Antibody design against a DUF3253 domain-containing protein

The site on this DUF3253 domain-containing protein from Alphaproteobacteria posed a mixed chemical problem. Much of it lay in loops, where flexible, positively charged arginines and lysines sat alongside nonpolar side chains and exposed backbone. An antibody had to cover the nonpolar surface while leaving the polar groups with partners or access to water.

Target sequence: MADEAAIEETMLRLVSERGADKTCCPSEIARALGGPHPDGWSPLMQPVRRVAVRLTKAGRVQILRKGKPVEDPDDFRGIYRLSLPRA

Starting antibody Fv: VH: EVQLVQSGAEVKKPGSSVKVSCKASGGIFRYYAESWVRQAPGQGLEWMGVIWYTDGSTNYAQKFQGRVTITADESTSTAYMELSSLRSEDTAVYYCARWVDEGDDDDSLYWGQGTLVTVSS VL: NFMLTQPHSVSESPGKTVTISCTRSSGSIRLYFIQWYQQRPGSAPTTVIYEDNQRPSGVPDRFSGSIDSSSNSASLTISGLKTEDEADYYCQSDDFDREEYVFGGGTKLTVL

The predicted pose of the binder on its target:
Amino acid sequence: MADEAAIEETMLRLVSERGADKTCCPSEIARALGGPHPDGWSPLMQPVRRVAVRLTKAGRVQILRKGKPVEDPDDFRGIYRLSLPRA
Amino acid sequence: EVQLVQSGAEVKKPGSSVKVSCKASGGIFRYYAESWVRQAPGQGLEWMGVIWYTDGSTNYAQKFQGRVTITADESTSTAYMELSSLRSEDTAVYYCARWVDEGDDDDSLYWGQGTLVTVSS
Amino acid sequence: NFMLTQPHSVSESPGKTVTISCTRSSGSIRLYFIQWYQQRPGSAPTTVIYEDNQRPSGVPDRFSGSIDSSSNSASLTISGLKTEDEADYYCQSDDFDREEYVFGGGTKLTVL
Repeated sequence: MADEAAIEETMLRLVSERGADKTCCPSEIARALGGPHPDGWSPLMQPVRRVAVRLTKAGRVQILRKGKPVEDPDDFRGIYRLSLPRA
Repeated sequence: EVQLVQSGAEVKKPGSSVKVSCKASGGIFRYYAESWVRQAPGQGLEWMGVIWYTDGSTNYAQKFQGRVTITADESTSTAYMELSSLRSEDTAVYYCARWVDEGDDDDSLYWGQGTLVTVSS
Repeated sequence: NFMLTQPHSVSESPGKTVTISCTRSSGSIRLYFIQWYQQRPGSAPTTVIYEDNQRPSGVPDRFSGSIDSSSNSASLTISGLKTEDEADYYCQSDDFDREEYVFGGGTKLTVL
């Protein structure tokens, strides 16, 4: 079972370090915890998504597709990016 | 509207590298991302990687990891794809495909004309 | 990892309707977007459908995209076929767990 507390802490740190006008990809969080090889970080991508959805609902991060916030964090598709919340 | 113009065809020897450019014209636009895609003769399309203009980060297909580098120079609206350690099976037409942020939640994907890279043994 | 499977070729007469399928081998297709690209001989691809069923500006409305969750497939439908529609057509989707894009093998459309 992935450690969602560690994922949350890492996600919040990385989006904050990137800054309000920038984004990071979910694999940055996954790599920070699973290492640089895809076999280590790829299995973390679904847990990262679950944490991203939860933190978006809590107003702590924002899920972006193609530079735009997703309308429904429970019903979006495809590759996404993460940022600090914007207005 | 955006036009993507790629650098000209190249002939390379095995073991060398190639760097293909992709320059946007037609005004000043905010670019979201750019993919690079190749097509070997008589074959289908193969995705190689992407650069995100929002932070300069990249993601590469595992097949090309370690051999491909995608970079961008935002001041000239130009991106570059470099493929190293070339082999004959890298002979292909290389395309850039760029997502443009058009400001009204409109997404537009534009393709360059393609660059033939021939790797002759 | 997954594959997108397309028929190798399809053909139909001018004025008729053709449908090109794209079947996803794993993961539910409704969770990922499908794009469709047209490539005429000797030319770069162009986008005809993005995000399952959206047309870029300039693409005629006789091009449409759809998703069938029960068969785990997407379809590109071209009605009122014209000879200029003769091209290769590729579908494309996401591998989220690897942050990669995946293309289908392509379908050659012949307009007879």

Every complex described here was a computed model, and every binding outcome was predicted from such models, not measured. Numbering is sequential along each chain.

In the starting design, the initial lead, heavy-chain Trp52 and light-chain Asp94 and Tyr101 gathered around target Ile79. Heavy-chain Asp55 formed salt bridges with target Arg18 and Arg81, while light-chain Glu51 and Asp52 paired with target Lys66 and Arg77, respectively.

The first candidate changed heavy-chain tyrosine 32 to histidine, and predicted binding was about the same. The tyrosine, in CDR-H1, had rested against target Lys66. Histidine kept that contact and added a hydrogen bond to the lysine's backbone, without evident benefit. The starting design remained the lead.

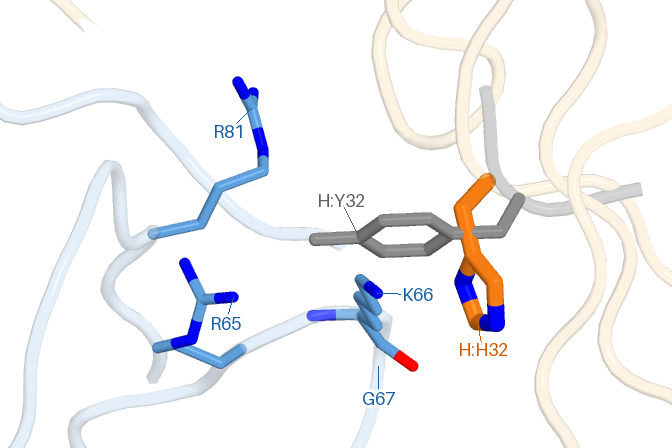
Heavy-chain tyrosine 32 to histidine near target Lys66 and Gly67, with the old side chain gray, the new one orange and target residues blue. The close-ups each come from a single predicted structure, whose polar contacts are dashed; only those that persist from model to model count as bonds in the text.

Changing heavy-chain aspartate 55 to tyrosine together with light-chain aspartate 94 to phenylalanine made predicted binding far weaker. Asp55, in CDR-H2, had paired with target arginines, and Asp94, in CDR-L3, had hydrogen-bonded to the backbone of target Ile79. The candidate had no reliable modelled placement, and the effects of the two aromatic rings could not be separated.

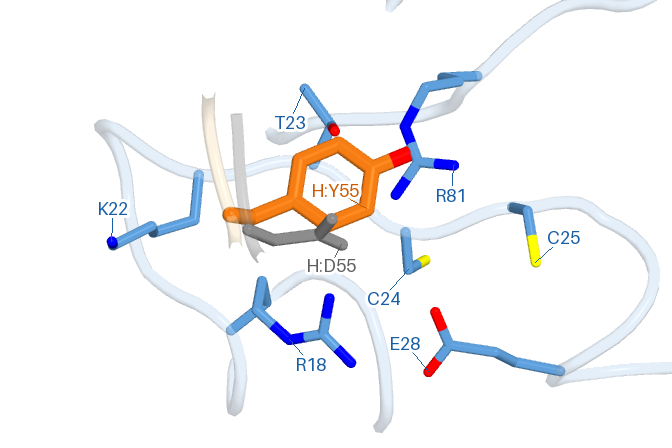
Heavy-chain aspartate 55 to tyrosine, laid onto the earlier pose near target Arg18, Glu28 and Arg81.

With light-chain aspartate 94 to valine alone, predicted binding was weaker. The pose was uncertain, but valine's branched hydrocarbon could not have accepted a hydrogen bond from the backbone of target Ile79, a plausible reason for the loss.

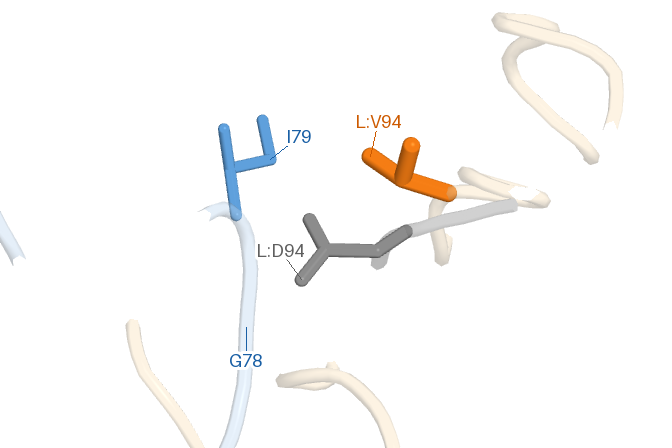
Light-chain aspartate 94 to valine beside target Gly78 and Ile79.

Heavy-chain tryptophan 52 to serine weakened predicted binding. The broad indole ring in CDR-H2 had lain against target Ile79. Serine probably left that nonpolar surface less covered, although no dependable pose was available to confirm this.

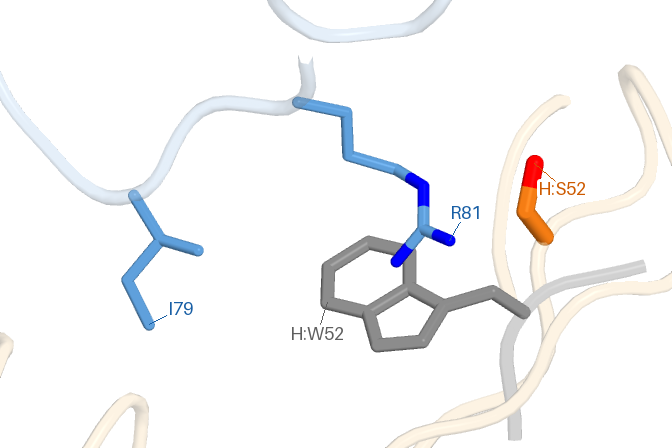
Heavy-chain tryptophan 52 to serine beside target Ile79 and Arg81.

Heavy-chain aspartate 107 to threonine, in CDR-H3, left predicted binding essentially unchanged. Aspartate had only grazed target Lys66, whereas threonine packed against it. Closer packing may have offset the loss of a negative charge near the lysine. The starting design was still the current lead.

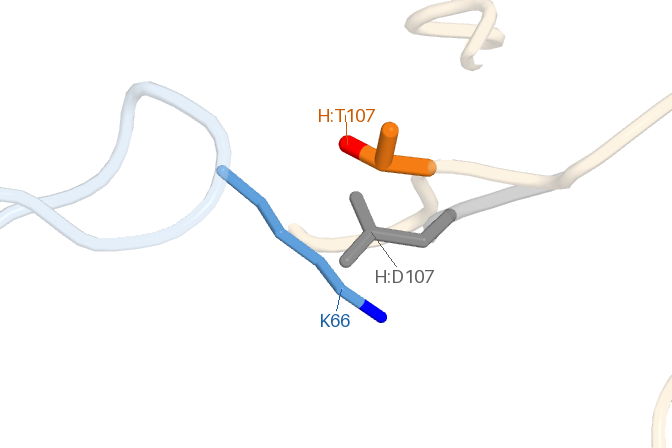
Heavy-chain aspartate 107 to threonine beside target Lys66.

The next candidate changed light-chain phenylalanine 96 to isoleucine, and predicted binding was far stronger. The ring, in CDR-L3, had contacted target Met45, Gln46, Arg49 and Tyr80. Isoleucine instead settled against target Gly78, and heavy-chain Thr54 gained a hydrogen bond to target Arg81. The smaller side chain may have let the whole antibody seat better, despite touching less of the target itself. This candidate became the current lead.

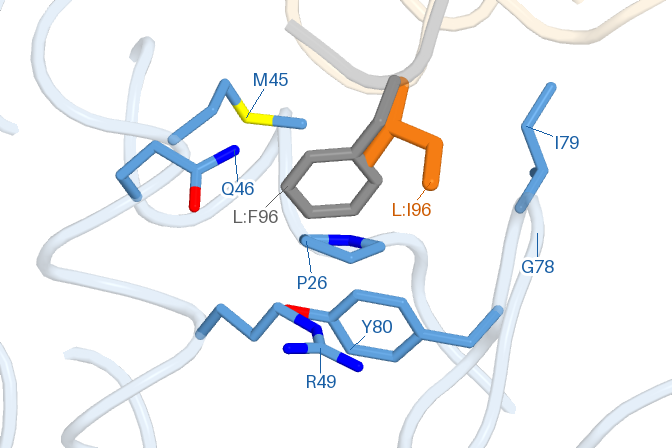
Light-chain phenylalanine 96 to isoleucine among target Met45, Gln46, Arg49, Gly78 and Tyr80.

Pairing heavy-chain aspartate 55 to histidine with light-chain glutamate 100 to tyrosine gave weaker predicted binding than the current lead. Histidine gave up the salt bridges to target Arg18 and Arg81 and lay against target Glu28. Light-chain Glu100 had brushed target Ile79, but tyrosine found no lasting contact. The antibody shifted, separating heavy-chain Tyr32 from target Lys66 and Gly67 and breaking the bond from heavy-chain Thr54 to target Thr23. New contacts, including those with target Arg31, apparently did not compensate.

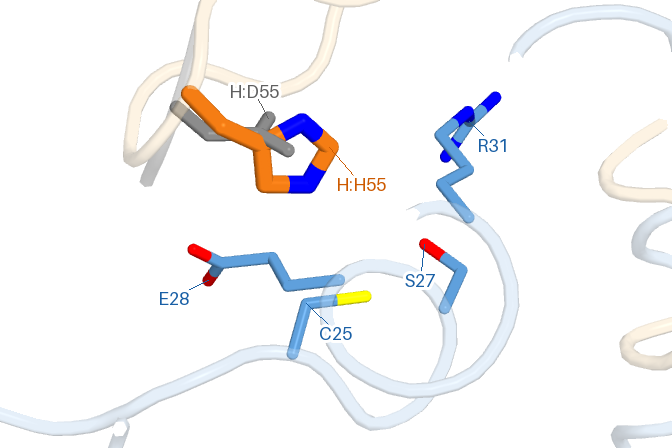
Heavy-chain aspartate 55 to histidine near target Glu28 and Arg31, with the old binder laid onto the new pose.

Light-chain arginine 98 to serine made predicted binding much weaker. This CDR-L3 arginine had formed a salt bridge with target Asp39, while serine merely skimmed target Trp41 and Ser42. Heavy-chain Thr54 and Asn59 also lost their hydrogen bonds to target Arg81 and Arg31, so the cost may have reflected a wider disturbance than the missing charge alone.

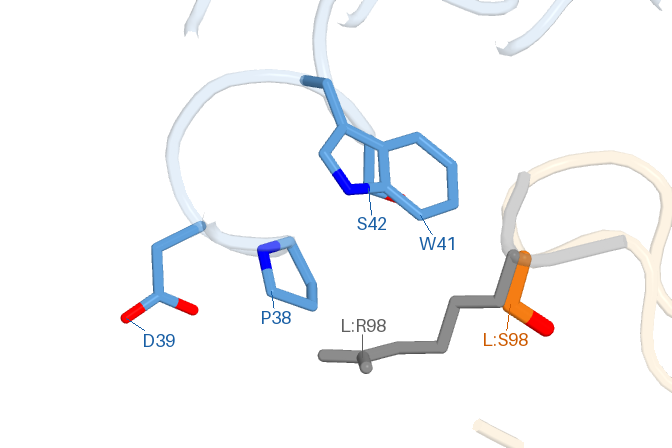
Light-chain arginine 98 to serine near target Asp39, Trp41 and Ser42.

Heavy-chain aspartate 101 to isoleucine came with light-chain phenylalanine 33 to tyrosine, and predicted binding was stronger. In CDR-H3, the aspartate had lacked a stable partner, and isoleucine lightly touched target Lys66 and Lys68. In CDR-L1, phenylalanine had contacted target Arg65 and Arg77, and tyrosine kept the latter. Heavy-chain Asp55 gained packing against target Lys22 and Thr23. These modest changes did not reveal which replacement helped, and both entered the current lead.

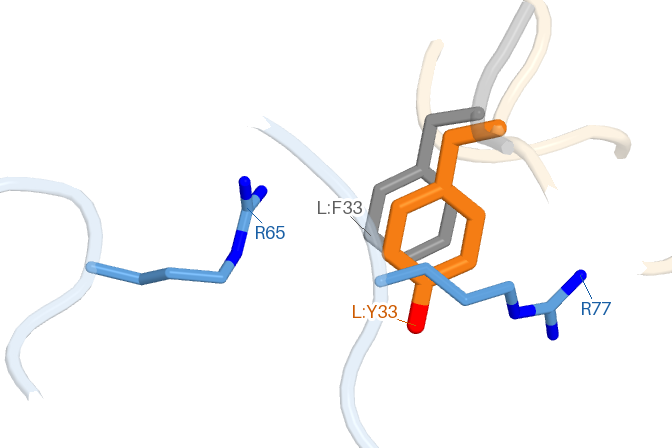
Light-chain phenylalanine 33 to tyrosine beside target Arg65 and Arg77.

For heavy-chain threonine 54 to arginine plus light-chain aspartate 94 to serine, predicted binding was far weaker. The CDR-H2 threonine had held target Thr23 through packing and hydrogen bonds, including a link between their backbones. The aspartate had fitted against target Gly78 and Ile79, bonding to the latter's backbone. Disrupting either close fit could have been costly, but the complex was too uncertain to tell.

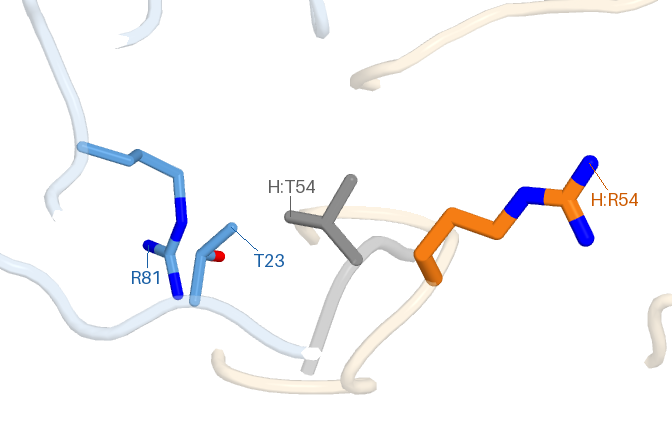
Heavy-chain threonine 54 to arginine near target Thr23 and Arg81.

Combining heavy-chain aspartate 55 to isoleucine with light-chain arginine 98 to phenylalanine greatly weakened predicted binding. Isoleucine could not reproduce the salt bridges to target Arg18 and Arg81. Light-chain Arg98 had by now only glancing contact with target Pro38, Trp41 and Ser42. Without a trustworthy pose, the cause remained unresolved.

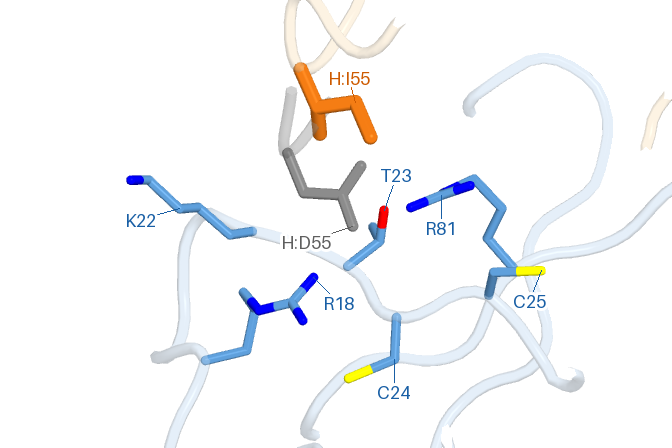
Heavy-chain aspartate 55 to isoleucine near target Arg18, Lys22, Thr23 and Arg81.

Heavy-chain glycine 103 to glutamate, together with light-chain isoleucine 96 to valine, strengthened predicted binding. Glycine had made no consistent contact, whereas heavy-chain Glu103 and its neighbour Asp104 now used their backbones to hydrogen-bond to target Lys68, suggesting a better positioned CDR-H3. Valine preserved the packing against target Gly78. Heavy-chain Thr54 and Asp55 gained hydrogen bonds to target Thr23, although Asp55 lost target Arg18 and Lys22. Neither replacement was tested alone, and both were carried into the current lead.

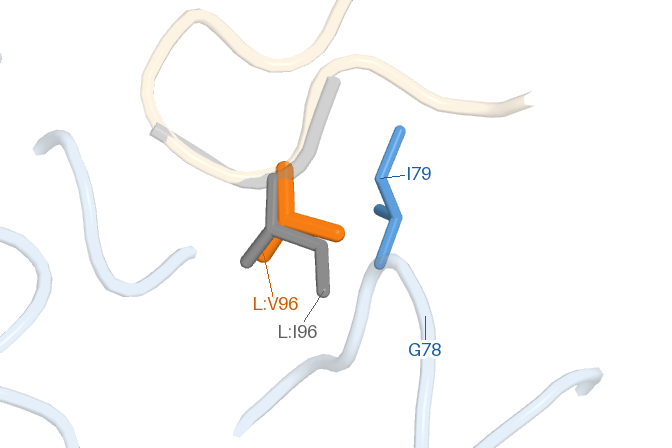
Light-chain isoleucine 96 to valine beside target Gly78 and Ile79.

Light-chain arginine 98 to leucine made no appreciable difference to predicted binding. Both side chains skirted target Pro38, Trp41 and Ser42. Arginine no longer had a salt bridge to target Asp39 in this lead, which may explain why leucine was tolerated where serine had earlier been costly. Arginine was retained.

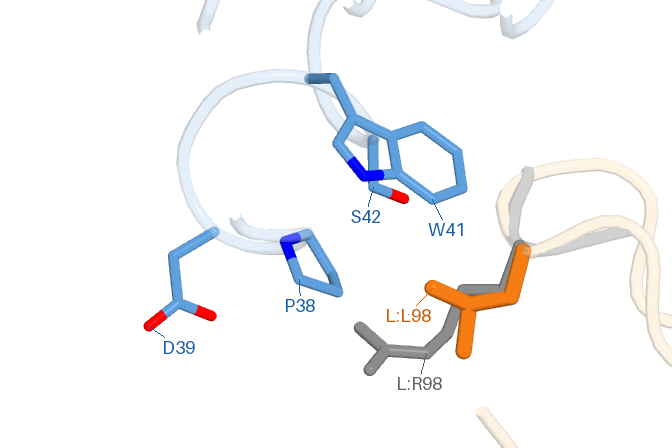
Light-chain arginine 98 to leucine near target Pro38, Asp39, Trp41 and Ser42.

When light-chain leucine 31 to glycine accompanied light-chain arginine 98 to leucine, predicted binding stayed about level. Position 31, in CDR-L1, scarcely reached target Arg77 with either residue, and position 98 remained peripheral. The current lead was kept.

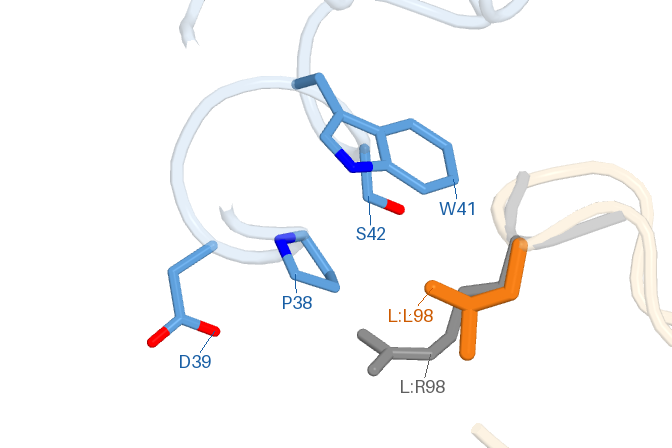
Light-chain arginine 98 to leucine in the paired candidate, near target Pro38, Asp39, Trp41 and Ser42.

A candidate with heavy-chain tyrosine 32 to lysine and heavy-chain aspartate 55 to serine had far weaker predicted binding. Lysine kept the tyrosine's contact with target Lys66 but not with Arg81, and serine offered Arg81 a hydrogen bond in place of a salt bridge. Hydrogen bonds from heavy-chain positions 54 and 55 to target Thr23 disappeared. Adding positive charge while removing negative charge beside target Arg81 may have unsettled this region.

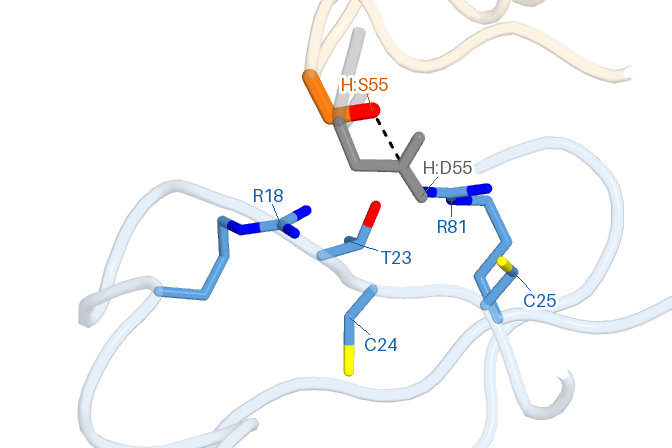
Heavy-chain aspartate 55 to serine near target Arg18, Thr23 and Arg81.

Light-chain tyrosine 33 to leucine with light-chain aspartate 94 to tyrosine left predicted binding much weaker. The former removed a ring lying against target Arg65 and Arg77, and the latter put a bulky ring where aspartate had met target Ile79. No reliable pose emerged, though the result was consistent with the earlier losses at position 94.

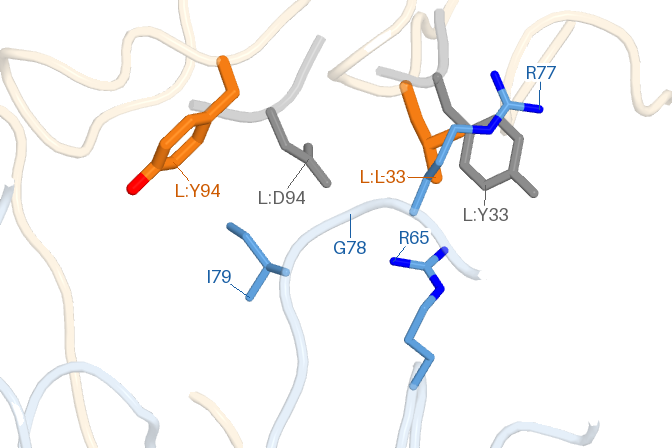
Light-chain tyrosine 33 to leucine and aspartate 94 to tyrosine, laid onto the earlier pose near target Arg65, Arg77, Gly78 and Ile79.

On its own, heavy-chain aspartate 55 to tyrosine gave predicted binding similar to that of the current lead, which stayed in place. Tyrosine traded the aspartate's bonds with target Thr23 and Arg81 for packing against target Arg18 and Lys22. Heavy-chain Thr54 lost its backbone bonds to target Thr23, while light-chain Asp94 regained its bond to the backbone of target Ile79. These exchanges apparently balanced. This pointed toward light-chain Phe94 as the problem in the earlier pairing with this tyrosine, although the lead had since changed.

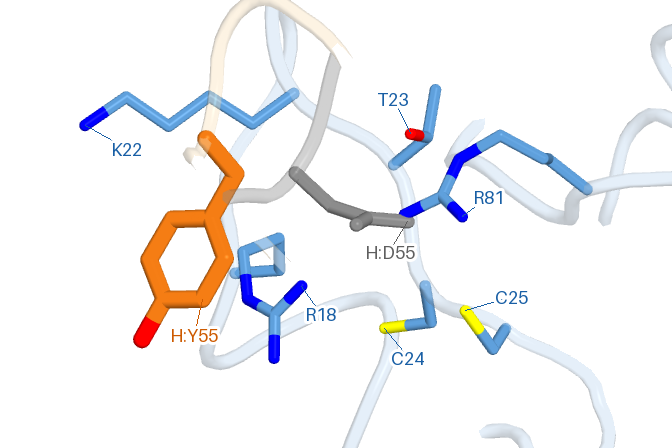
Heavy-chain aspartate 55 to tyrosine among target Arg18, Lys22, Thr23 and Arg81.

The best design overall carried heavy-chain Ile101 and Glu103 and light-chain Tyr33 and Val96, and its predicted binding was far stronger than that of the start, with a confidently modelled interface.

Final sequence: VH: EVQLVQSGAEVKKPGSSVKVSCKASGGIFRYYAESWVRQAPGQGLEWMGVIWYTDGSTNYAQKFQGRVTITADESTSTAYMELSSLRSEDTAVYYCARWVIEEDDDDSLYWGQGTLVTVSS VL: NFMLTQPHSVSESPGKTVTISCTRSSGSIRLYYIQWYQQRPGSAPTTVIYEDNQRPSGVPDRFSGSIDSSSNSASLTISGLKTEDEADYYCQSDDVDREEYVFGGGTKLTVL

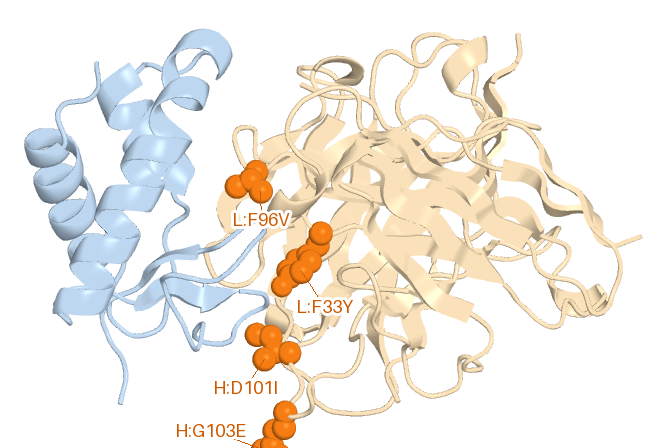
The whole final complex, with the target pale blue, the binder pale orange and side chains that differ from the start as orange spheres.

Taken together, the predictions favored a close fit around target Gly78 and Ile79: a large aromatic at heavy-chain 52, aspartate at light-chain 94, and a compact branched residue rather than phenylalanine at light-chain 96. Around that centre, the best design held target Thr23 with heavy-chain Thr54, met target Lys68 with the CDR-H3 backbone, and answered target Arg65, Lys66, Arg77 and Arg81 with carboxylates and the rings of heavy-chain Tyr32 and light-chain Tyr33. Heavy-chain 55 accepted either aspartate or tyrosine in that design, and light-chain 31 and 98 allowed some variation. The predictions argued against replacing light-chain Asp94 and against serine at heavy-chain 52 or light-chain 98. They also cautioned against new positive charges near target Arg81, although that evidence came only from paired replacements.